The target was a RING-type domain-containing protein from Bacteroidota.

Target sequence: MSQKFVECGQHGKQEMALICTHLAHSVSGDTPLGFHEHDEGDMGRPDAWCDQCNMVLDKAETEDELDEWFTSCDHKIVCVNCWDEVKIQNINTSDE

Starting nanobody, numbered sequentially along the chain: EVQLQASGGGLVQAGGSLRLSCAASGSSFIVLYMAWYRQSPGKERELVAKSYRIGTIVADSVKGRFTISNDAAKNTVDLQMNSLKPEDTAVYYCNARVLIAYYGGNERENVWGQGTQVTVSS

Backbone model:
């Protein structure tokens, strides 16, 4: 089974994860964007996207609409440590 | 560079079944979706089925007869073709949309496999 790795500026060589562009550019201290996960079982972290991307996905039924979701998300590869940091930054734990 | 390897075509009697398989290989990539298209002589290539990481689309002409499934850990997609009809005779092409990691960024690529002939005799 092939391993999937990325060179991260902060964390060095790490396994890959996939997140939407909005999560990839999120800033600590800003309003959390939401964090939705989908695990295919192929990597050490689920795919993730923000609330806005999730609203687009919920309405998508056709090939064209799913392709629009992929375009809107503009998915980015990050390392698994960056994935963990992004989750912490964007989960709204005060609403539990 | 990402490459696709497809297999599983052949000759079958009407009402029979075939299973097509396609695998993506390369380094430092993630498959965003994989799809099967088909093309009969003199006709345009048409989508048969498409598997995103979050769901699938199946063309109306084959809905209920064909099933697409993936194994994301192996970067493979399969097309199970049941209740085959002579109209399903075509060259079937595997297609993938991939995201490749480079230092400082990501790049999207659209990759096609070689076709595999499916022939359904009456």
């Amino acid at each position: 089974m092939s391993q999937k790795f990325v060179e991260c500026g902060q964390h060095g060589k790490q396994e890959m994860a996939l997140i939407c562009t909005h999560l990839a550019h999120s800033v600590s201290g800003d309003t959390p964007l939401g964090f939705h996960e989908h695990d295919e079982g192929d990597m050490g972290r689920p795919d993730a996207w923000c609330d806005q991307c999730n609203m687009v996905l919920d309405k998508a039924e056709t090939e064209d609409e799913l392709d629009e979701w992929f375009t809107s998300c503009d998915h980015k590869i990050v390392c698994v440590n960056c994935w963990d940091e992004v989750k912490i930054q964007n989960i709204n734990t005060s609403d539990e | 560079e990402v490459q696709l390897q497809a297999s599983g075509g052949g000759l079958v009697q009407a009402g029979g079944s075939l299973r097509l398989s396609c695998a993506a290989s390369g380094s430092s990539f993630i498959v965003l979706y994989m799809a099967w298209y088909r093309q009969s002589p003199g006709k345009e290539r048409e989508l048969v089925a498409k598997s995103y990481r979050i769901g699938t689309i199946v063309a109306d002409s084959v809905k209920g007869r064909f099933t697409i499934s993936n194994d994301a850990a192996k970067n493979t997609v399969d097309l199970q073709m049941n209740s085959l009809k002579p109209e399903d005779t075509a060259v079937y092409y595997c297609n993938a949309r991939v995201l490749i990691a480079y230092y400082g960024g990501n790049e999207r690529e659209n990759v096609w496999g070689q076709g595999t002939q499916v022939t359904v005799s009456s």

Every structure and outcome here reflects a computer model's prediction of the interface, not a laboratory measurement.

The first step made two mutations in the binder, Ser28→Pro in CDR1 and Tyr52→Glu in CDR2. Ser28 had hydrogen-bonded to the backbone of target Phe5, while Tyr52 had rested against Leu66 and Phe70 on a target helix and hydrogen-bonded to its Asp67. The result was a large predicted loss relative to the parent, meaning the best design so far, and both were dropped. No reliable binding pose emerged. Glutamate may have been repelled by the acidic helix, and proline lacks serine's hydroxyl, but their effects could not be separated.

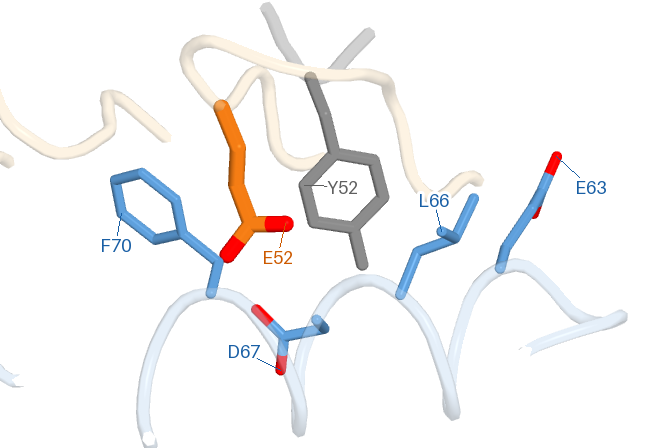
Tyr52→Glu, with the old side chain in gray, the new one in orange, and target Glu63, Leu66, Asp67 and Phe70 in blue. In every panel, a dashed line is a polar contact in that particular model; some don't hold up in repeat predictions, and the text doesn't count them.

Next came Lys50→His in CDR2, where the lysine had formed a salt bridge with target Asp67. The modelled interaction got weaker, so lysine stayed. Histidine only grazed Asp67, probably because a shorter, mostly uncharged side chain is a poorer partner for that carboxylate.

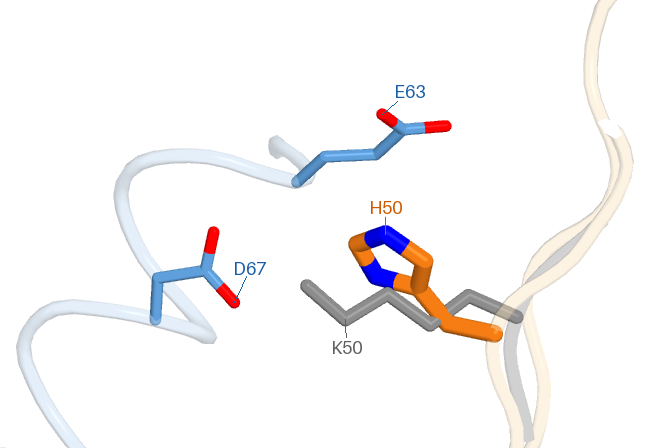
Lys50→His beside target Glu63 and Asp67.

The third step, Tyr52→Phe, removed the hydroxyl from the binder residue that had hydrogen-bonded to target Asp67 and leaned on Leu66 and Phe70. It was predicted to be tolerated but brought no gain, and the parent was kept. Phenylalanine lay against the same target residues without the hydrogen bond, suggesting that this bond was dispensable while the ring remained.

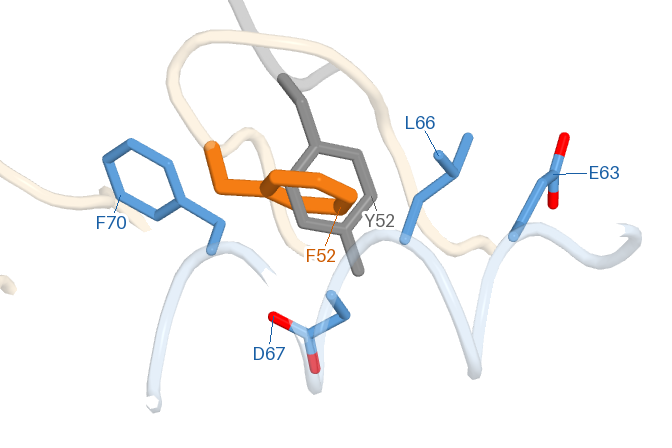
Tyr52→Phe with target Glu63, Leu66, Asp67 and Phe70.

The fourth step combined Ile30→Phe and Leu32→Tyr in CDR1 with Asn106→Ala in CDR3. Ile30 had nestled among target Met16, Leu18, Met43 and Ile77, and Leu32 had touched target Leu18 and Phe70. Asn106 had lain against target Ile77 and hydrogen-bonded to its backbone. The set was predicted to destabilize the complex severely and was discarded. The binder could not be placed with confidence. Bulky rings may have crowded the hydrophobic patch, and alanine could not have supplied the side-chain hydrogen bond.

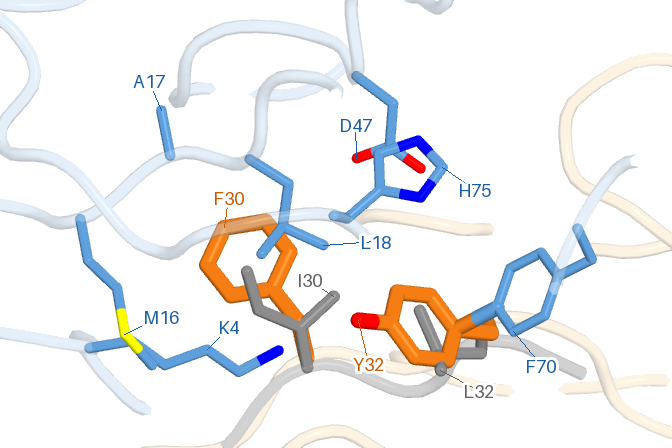
Ile30→Phe and Leu32→Tyr near target Met16, Leu18, Phe70 and His75.

Ser28→Gly, Tyr52→Lys and Tyr103→Phe were then tried together. In the parent, Ser28 bonded to the backbone of target Phe5, Tyr52 met target Leu66, Asp67 and Phe70, and Tyr103 in CDR3 touched target Glu7. The modelled interaction became much weaker, and none was retained. Lys52 formed salt bridges with target Glu63 and Asp67 but gave up the hydrophobic packing. Gly28 made only glancing contact, and Phe103 had no steady partner. Binder Leu32 and Ile54 also lost touch with target Leu18 and Leu57, respectively. The new charge pairs apparently could not make up for these scattered losses.

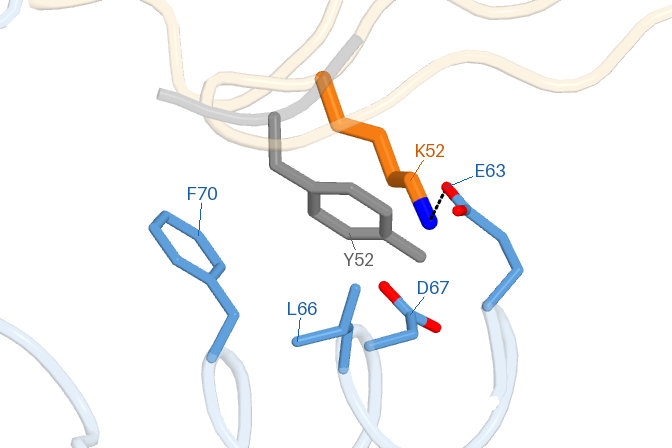
Tyr52→Lys alongside target Glu63, Leu66, Asp67 and Phe70.

In the sixth step, Ser28→Arg alone replaced the binder serine that bonded to the backbone of target Phe5. Predicted binding was essentially unchanged, and the parent stood. Arginine merely brushed target Gln3, Phe5 and Met16, while binder Arg97 took over from Tyr52 in contacting target Phe70. The serine's hydrogen bond therefore seemed inessential.

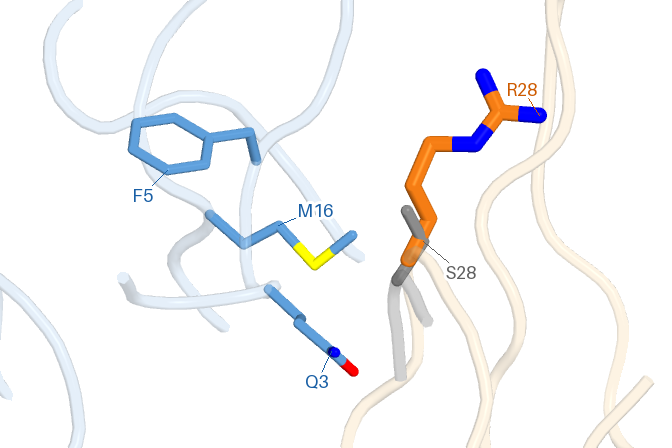
Ser28→Arg near target Gln3, Phe5 and Met16.

The seventh step paired Arg53→Gly in CDR2 with Tyr103→Val. Arg53 had formed salt bridges with target Asp42 and Asp47, pressed against Glu40 and Asp47, and made a backbone hydrogen bond with target His38. Tyr103 had touched target Glu7. A large predicted loss ruled the pair out, and there was no dependable pose to inspect. Removing a positive charge from an acidic cluster was a plausible cause, although this step did not isolate it.

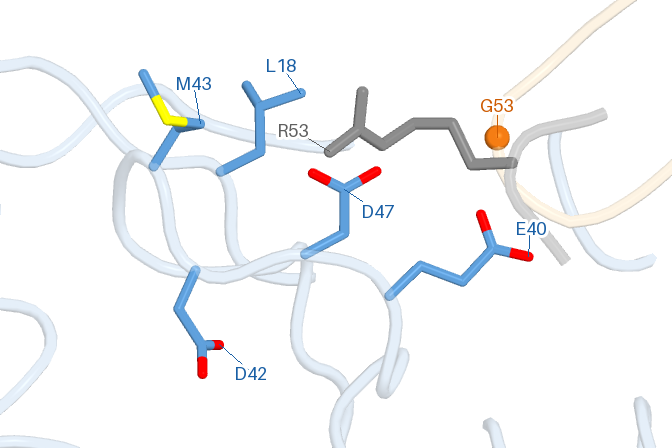
Arg53→Gly with target Leu18, Glu40, Asp42, Met43 and Asp47.

Ile30→Pro and Leu99→Tyr followed. Binder Ile30 had contacted target Met16, Leu18, Met43 and Ile77, and Leu99 in CDR3 had lain against target Lys76 and Ile77. The pair was predicted to be roughly neutral and was not adopted. Proline kept the isoleucine's partners except Met16, while tyrosine touched target Leu18 and Ile77 and hydrogen-bonded to the backbone of His75. Binder Ile54 gained a contact with target Phe70, but binder Leu32, Ala101 and Tyr103 lost contacts, so the changes may have cancelled out.

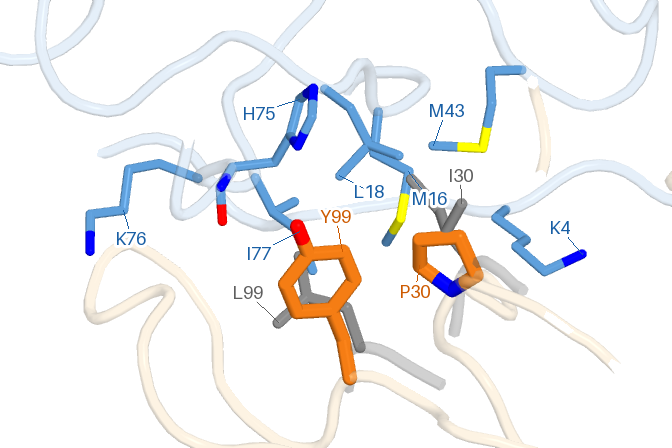
Ile30→Pro and Leu99→Tyr among target Met16, Leu18, Met43, His75, Lys76 and Ile77.

The ninth step introduced Lys50→Met and Arg53→His. The binder's lysine had paired with target Asp67, and its arginine with target Asp42 and Asp47. This was predicted to be highly damaging, and the parent remained. No trustworthy arrangement of the complex was found. The likely reason was the loss of positive charge facing the target's acidic patches.

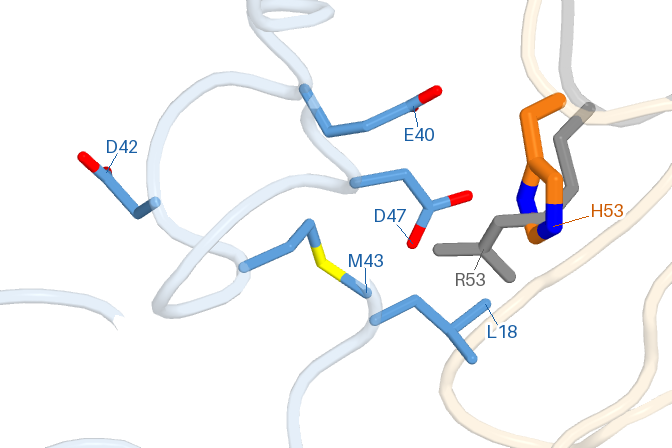
Arg53→His near target Glu40, Asp42 and Asp47.

Arg53→Phe was then made alone, replacing the binder residue that engaged target His38, Glu40, Asp42 and Asp47. The modelled interaction got far weaker, so arginine was retained. The pose was again uncertain, but here the loss could be assigned to one position. A neutral ring presumably could not stand in for a long, positive side chain among carboxylates, a reading consistent with the glycine and histidine variants.

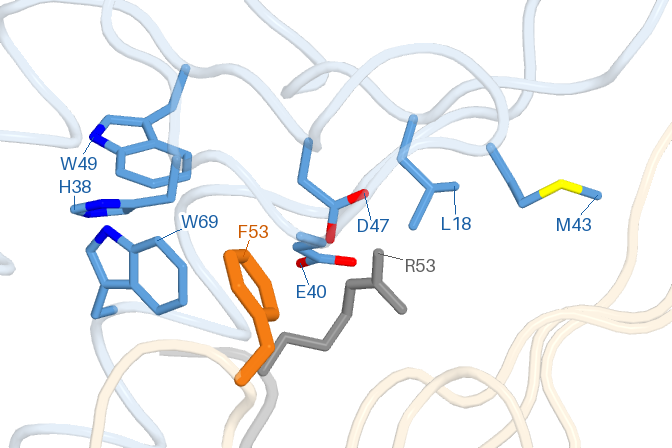
Arg53→Phe with target His38, Glu40, Asp47, Trp49 and Trp69.

The eleventh step made Ser28→Asn and Asn106→Gln, at binder positions that had hydrogen-bonded to the backbones of target Phe5 and Ile77, respectively. It gave a predicted gain, and this design became the parent. Both bonds survived, Gln106 still lay against Ile77, and Asn28 added packing against target Met16. Binder Arg108 gained a hydrogen bond to the backbone of target Asp74, although binder Ala101 and Tyr103 lost their contacts. Slightly longer polar side chains may have fitted these target strands better, but neither mutation was tested alone.

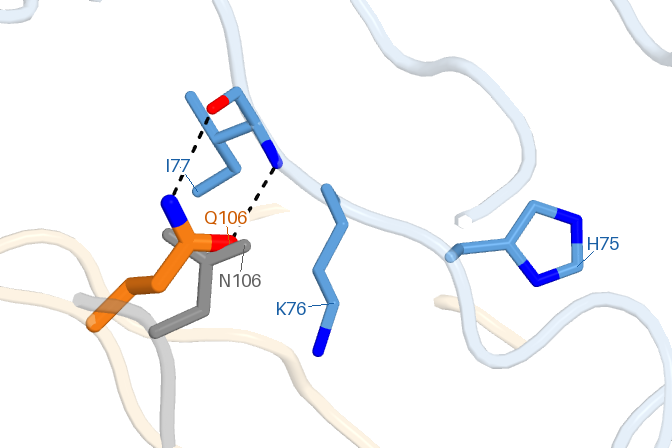
Asn106→Gln beside target His75, Lys76 and Ile77.

On that parent, Ile57→Phe changed a CDR2 residue that had touched target Thr62, Glu63 and Leu66. The mutation was predicted to stabilize the complex and was carried forward. Yet phenylalanine contacted only target Glu63, and binder Tyr52 lost its hydrogen bond to the side chain of target Asp67. The contacts did not explain the improvement.

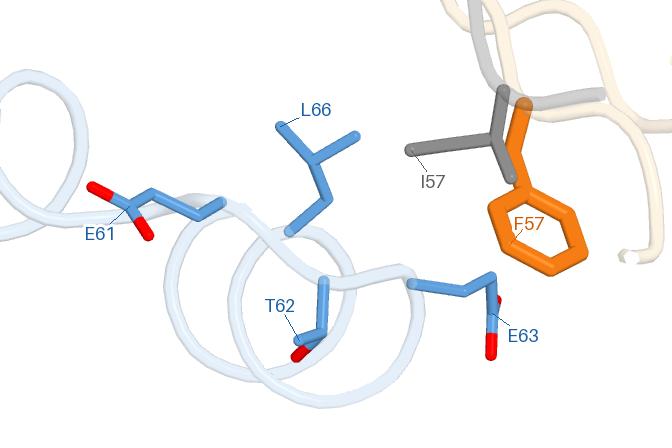
Ile57→Phe with target Glu61, Thr62, Glu63 and Leu66.

The thirteenth step combined Tyr52→Ile, Phe57→Arg and Gln106→Ala. In this parent, Tyr52 rested on target Leu66 and Phe70 and hydrogen-bonded to Glu63 and the backbone of Asp67. Phe57 touched target Glu63, and Gln106 bonded to the backbone of target Ile77. The predicted loss was large, and all three were rejected. Without a credible pose, the cause stayed open. Isoleucine, which branches close to the backbone, may have fitted poorly against the helix, while alanine removed the amide that had bonded to the target.

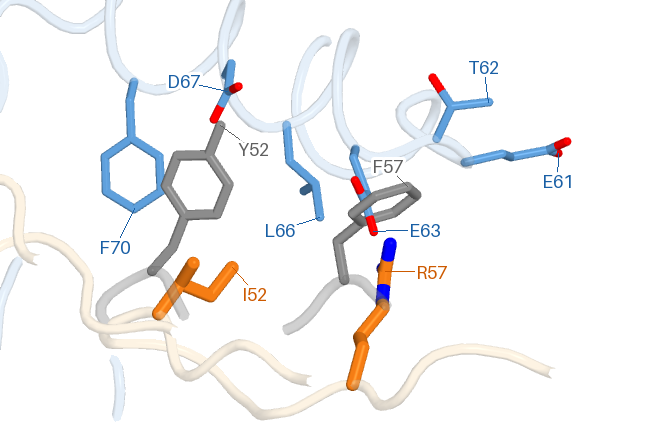
Tyr52→Ile and Phe57→Arg near target Thr62, Glu63, Leu66, Asp67 and Phe70.

Next were Leu32→Phe, Phe57→Leu and Leu99→Gln. Binder Leu32 had contacted target Leu18 and Phe70, Phe57 had met target Glu63, and Leu99 had touched target Lys76 and Ile77. The modelled interaction weakened, leaving the parent in place. Phe32 additionally reached target His75 and Leu57 reached target Thr62, but Gln99 lost target Lys76, and binder Arg108 lost its bond to the backbone of target Asp74. A polar residue at 99 or removal of the ring at 57 may have outweighed the added contacts.

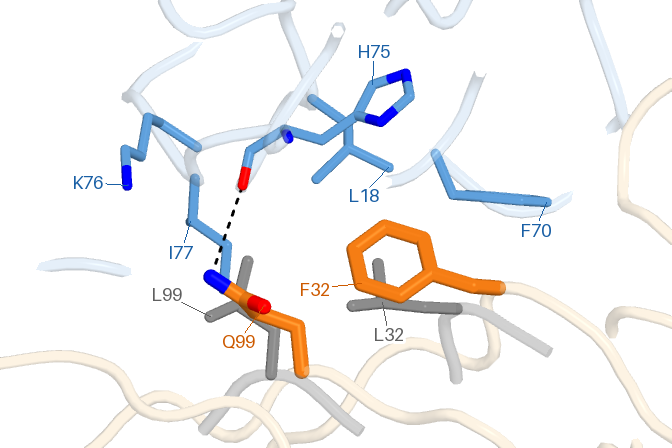
Leu32→Phe and Leu99→Gln with target Leu18, Phe70, His75, Lys76 and Ile77.

The fifteenth step made Ile54→Val and Gly55→Ala in CDR2 and Arg97→Val in CDR3. Ile54 had sat among target His38, Trp49, Leu57 and Trp69, Gly55 had lacked a consistent partner, and Arg97 had leaned on target Phe70. Together they were predicted to be advantageous, giving a new parent. Val54 kept the same neighbours, and Ala55 reached target Leu66. Val97 scarcely met target Phe70, but binder Arg108 now lay against that ring, giving up hydrogen bonds to the backbones of target Asp74 and His75. Closer nonpolar packing along the helix may have helped, though no single mutation could be credited.

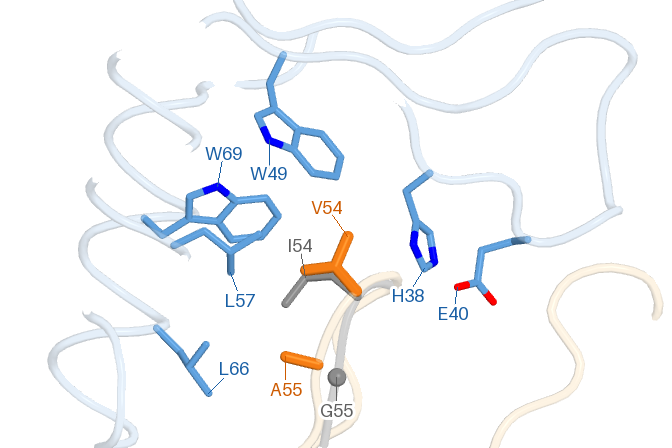
Ile54→Val and Gly55→Ala among target His38, Trp49, Leu57, Leu66 and Trp69.

The sixteenth step brought Tyr52→Leu, Val54→Pro and Tyr103→Phe. Binder Tyr52 had bonded to target Glu63 and rested on Leu66 and Phe70. Val54 had contacted target His38, Trp49, Leu57 and Trp69, and Tyr103 was again touching target Glu7. The modelled interaction was about as strong as before, so the parent was kept. Leu52 lay against target Leu66, Trp69 and Phe70, while Pro54 and Phe103 preserved their predecessors' contacts. Binder Lys50 regained its salt bridge with target Asp67, and Ala55 lost target Leu66. Other nonpolar shapes could apparently serve at 52 and 54, at least in this combination.

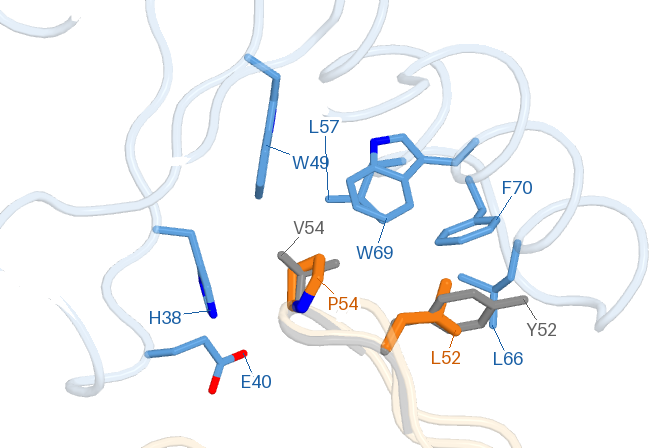
Val54→Pro and Tyr52→Leu with target His38, Trp49, Leu57, Leu66, Trp69 and Phe70.

The best design overall came from the fifteenth step and carried Ser28→Asn, Ile54→Val, Gly55→Ala, Ile57→Phe, Arg97→Val and Asn106→Gln. Its interface was predicted with confidence, and its modelled interaction was far stronger than that of the starting nanobody.

Final sequence: EVQLQASGGGLVQAGGSLRLSCAASGSNFIVLYMAWYRQSPGKERELVAKSYRVATFVADSVKGRFTISNDAAKNTVDLQMNSLKPEDTAVYYCNAVVLIAYYGGQERENVWGQGTQVTVSS

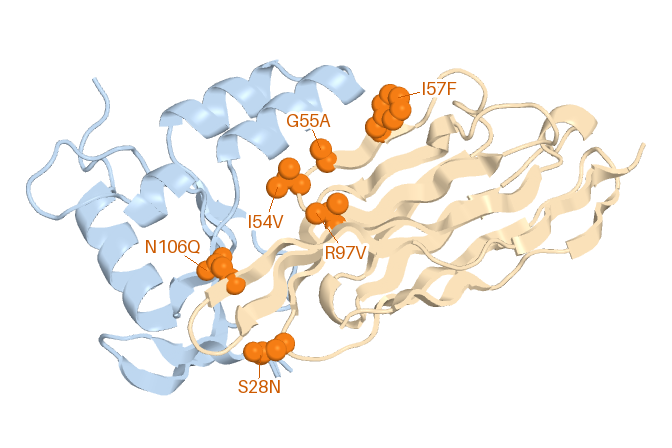
The whole final complex, with the target in pale blue, the binder in pale orange, and side chains that differ from the start as orange spheres.

Taken together, the predictions favored a binder that met the target's acidic patches with positive charge and its hydrophobic surfaces with well-fitted nonpolar groups. The clearest need was for Arg53, facing target Asp42 and Asp47, supported by Lys50 near target Glu63 or Asp67. Binder position 52 accepted tyrosine, phenylalanine or, in combination, leucine against target Leu66 and Phe70. Position 54 suited a compact nonpolar residue beside target Trp49 and Trp69, and phenylalanine was preferred to isoleucine at 57. Ala55 and Val97 were favored as a set with Val54.

Around this CDR2 core, the best model used binder Ile30, Leu32 and Leu99 to cover the surface around target Leu18 and Ile77, and amides at 28 and 106 to hydrogen-bond to the target backbone. The predictions argued most directly against removing the positive charge at binder position 53 or 50. With less certainty, because these mutations came in groups, they also disfavored a charged residue or isoleucine at 52, aromatic rings at both 30 and 32, and alanine at 106.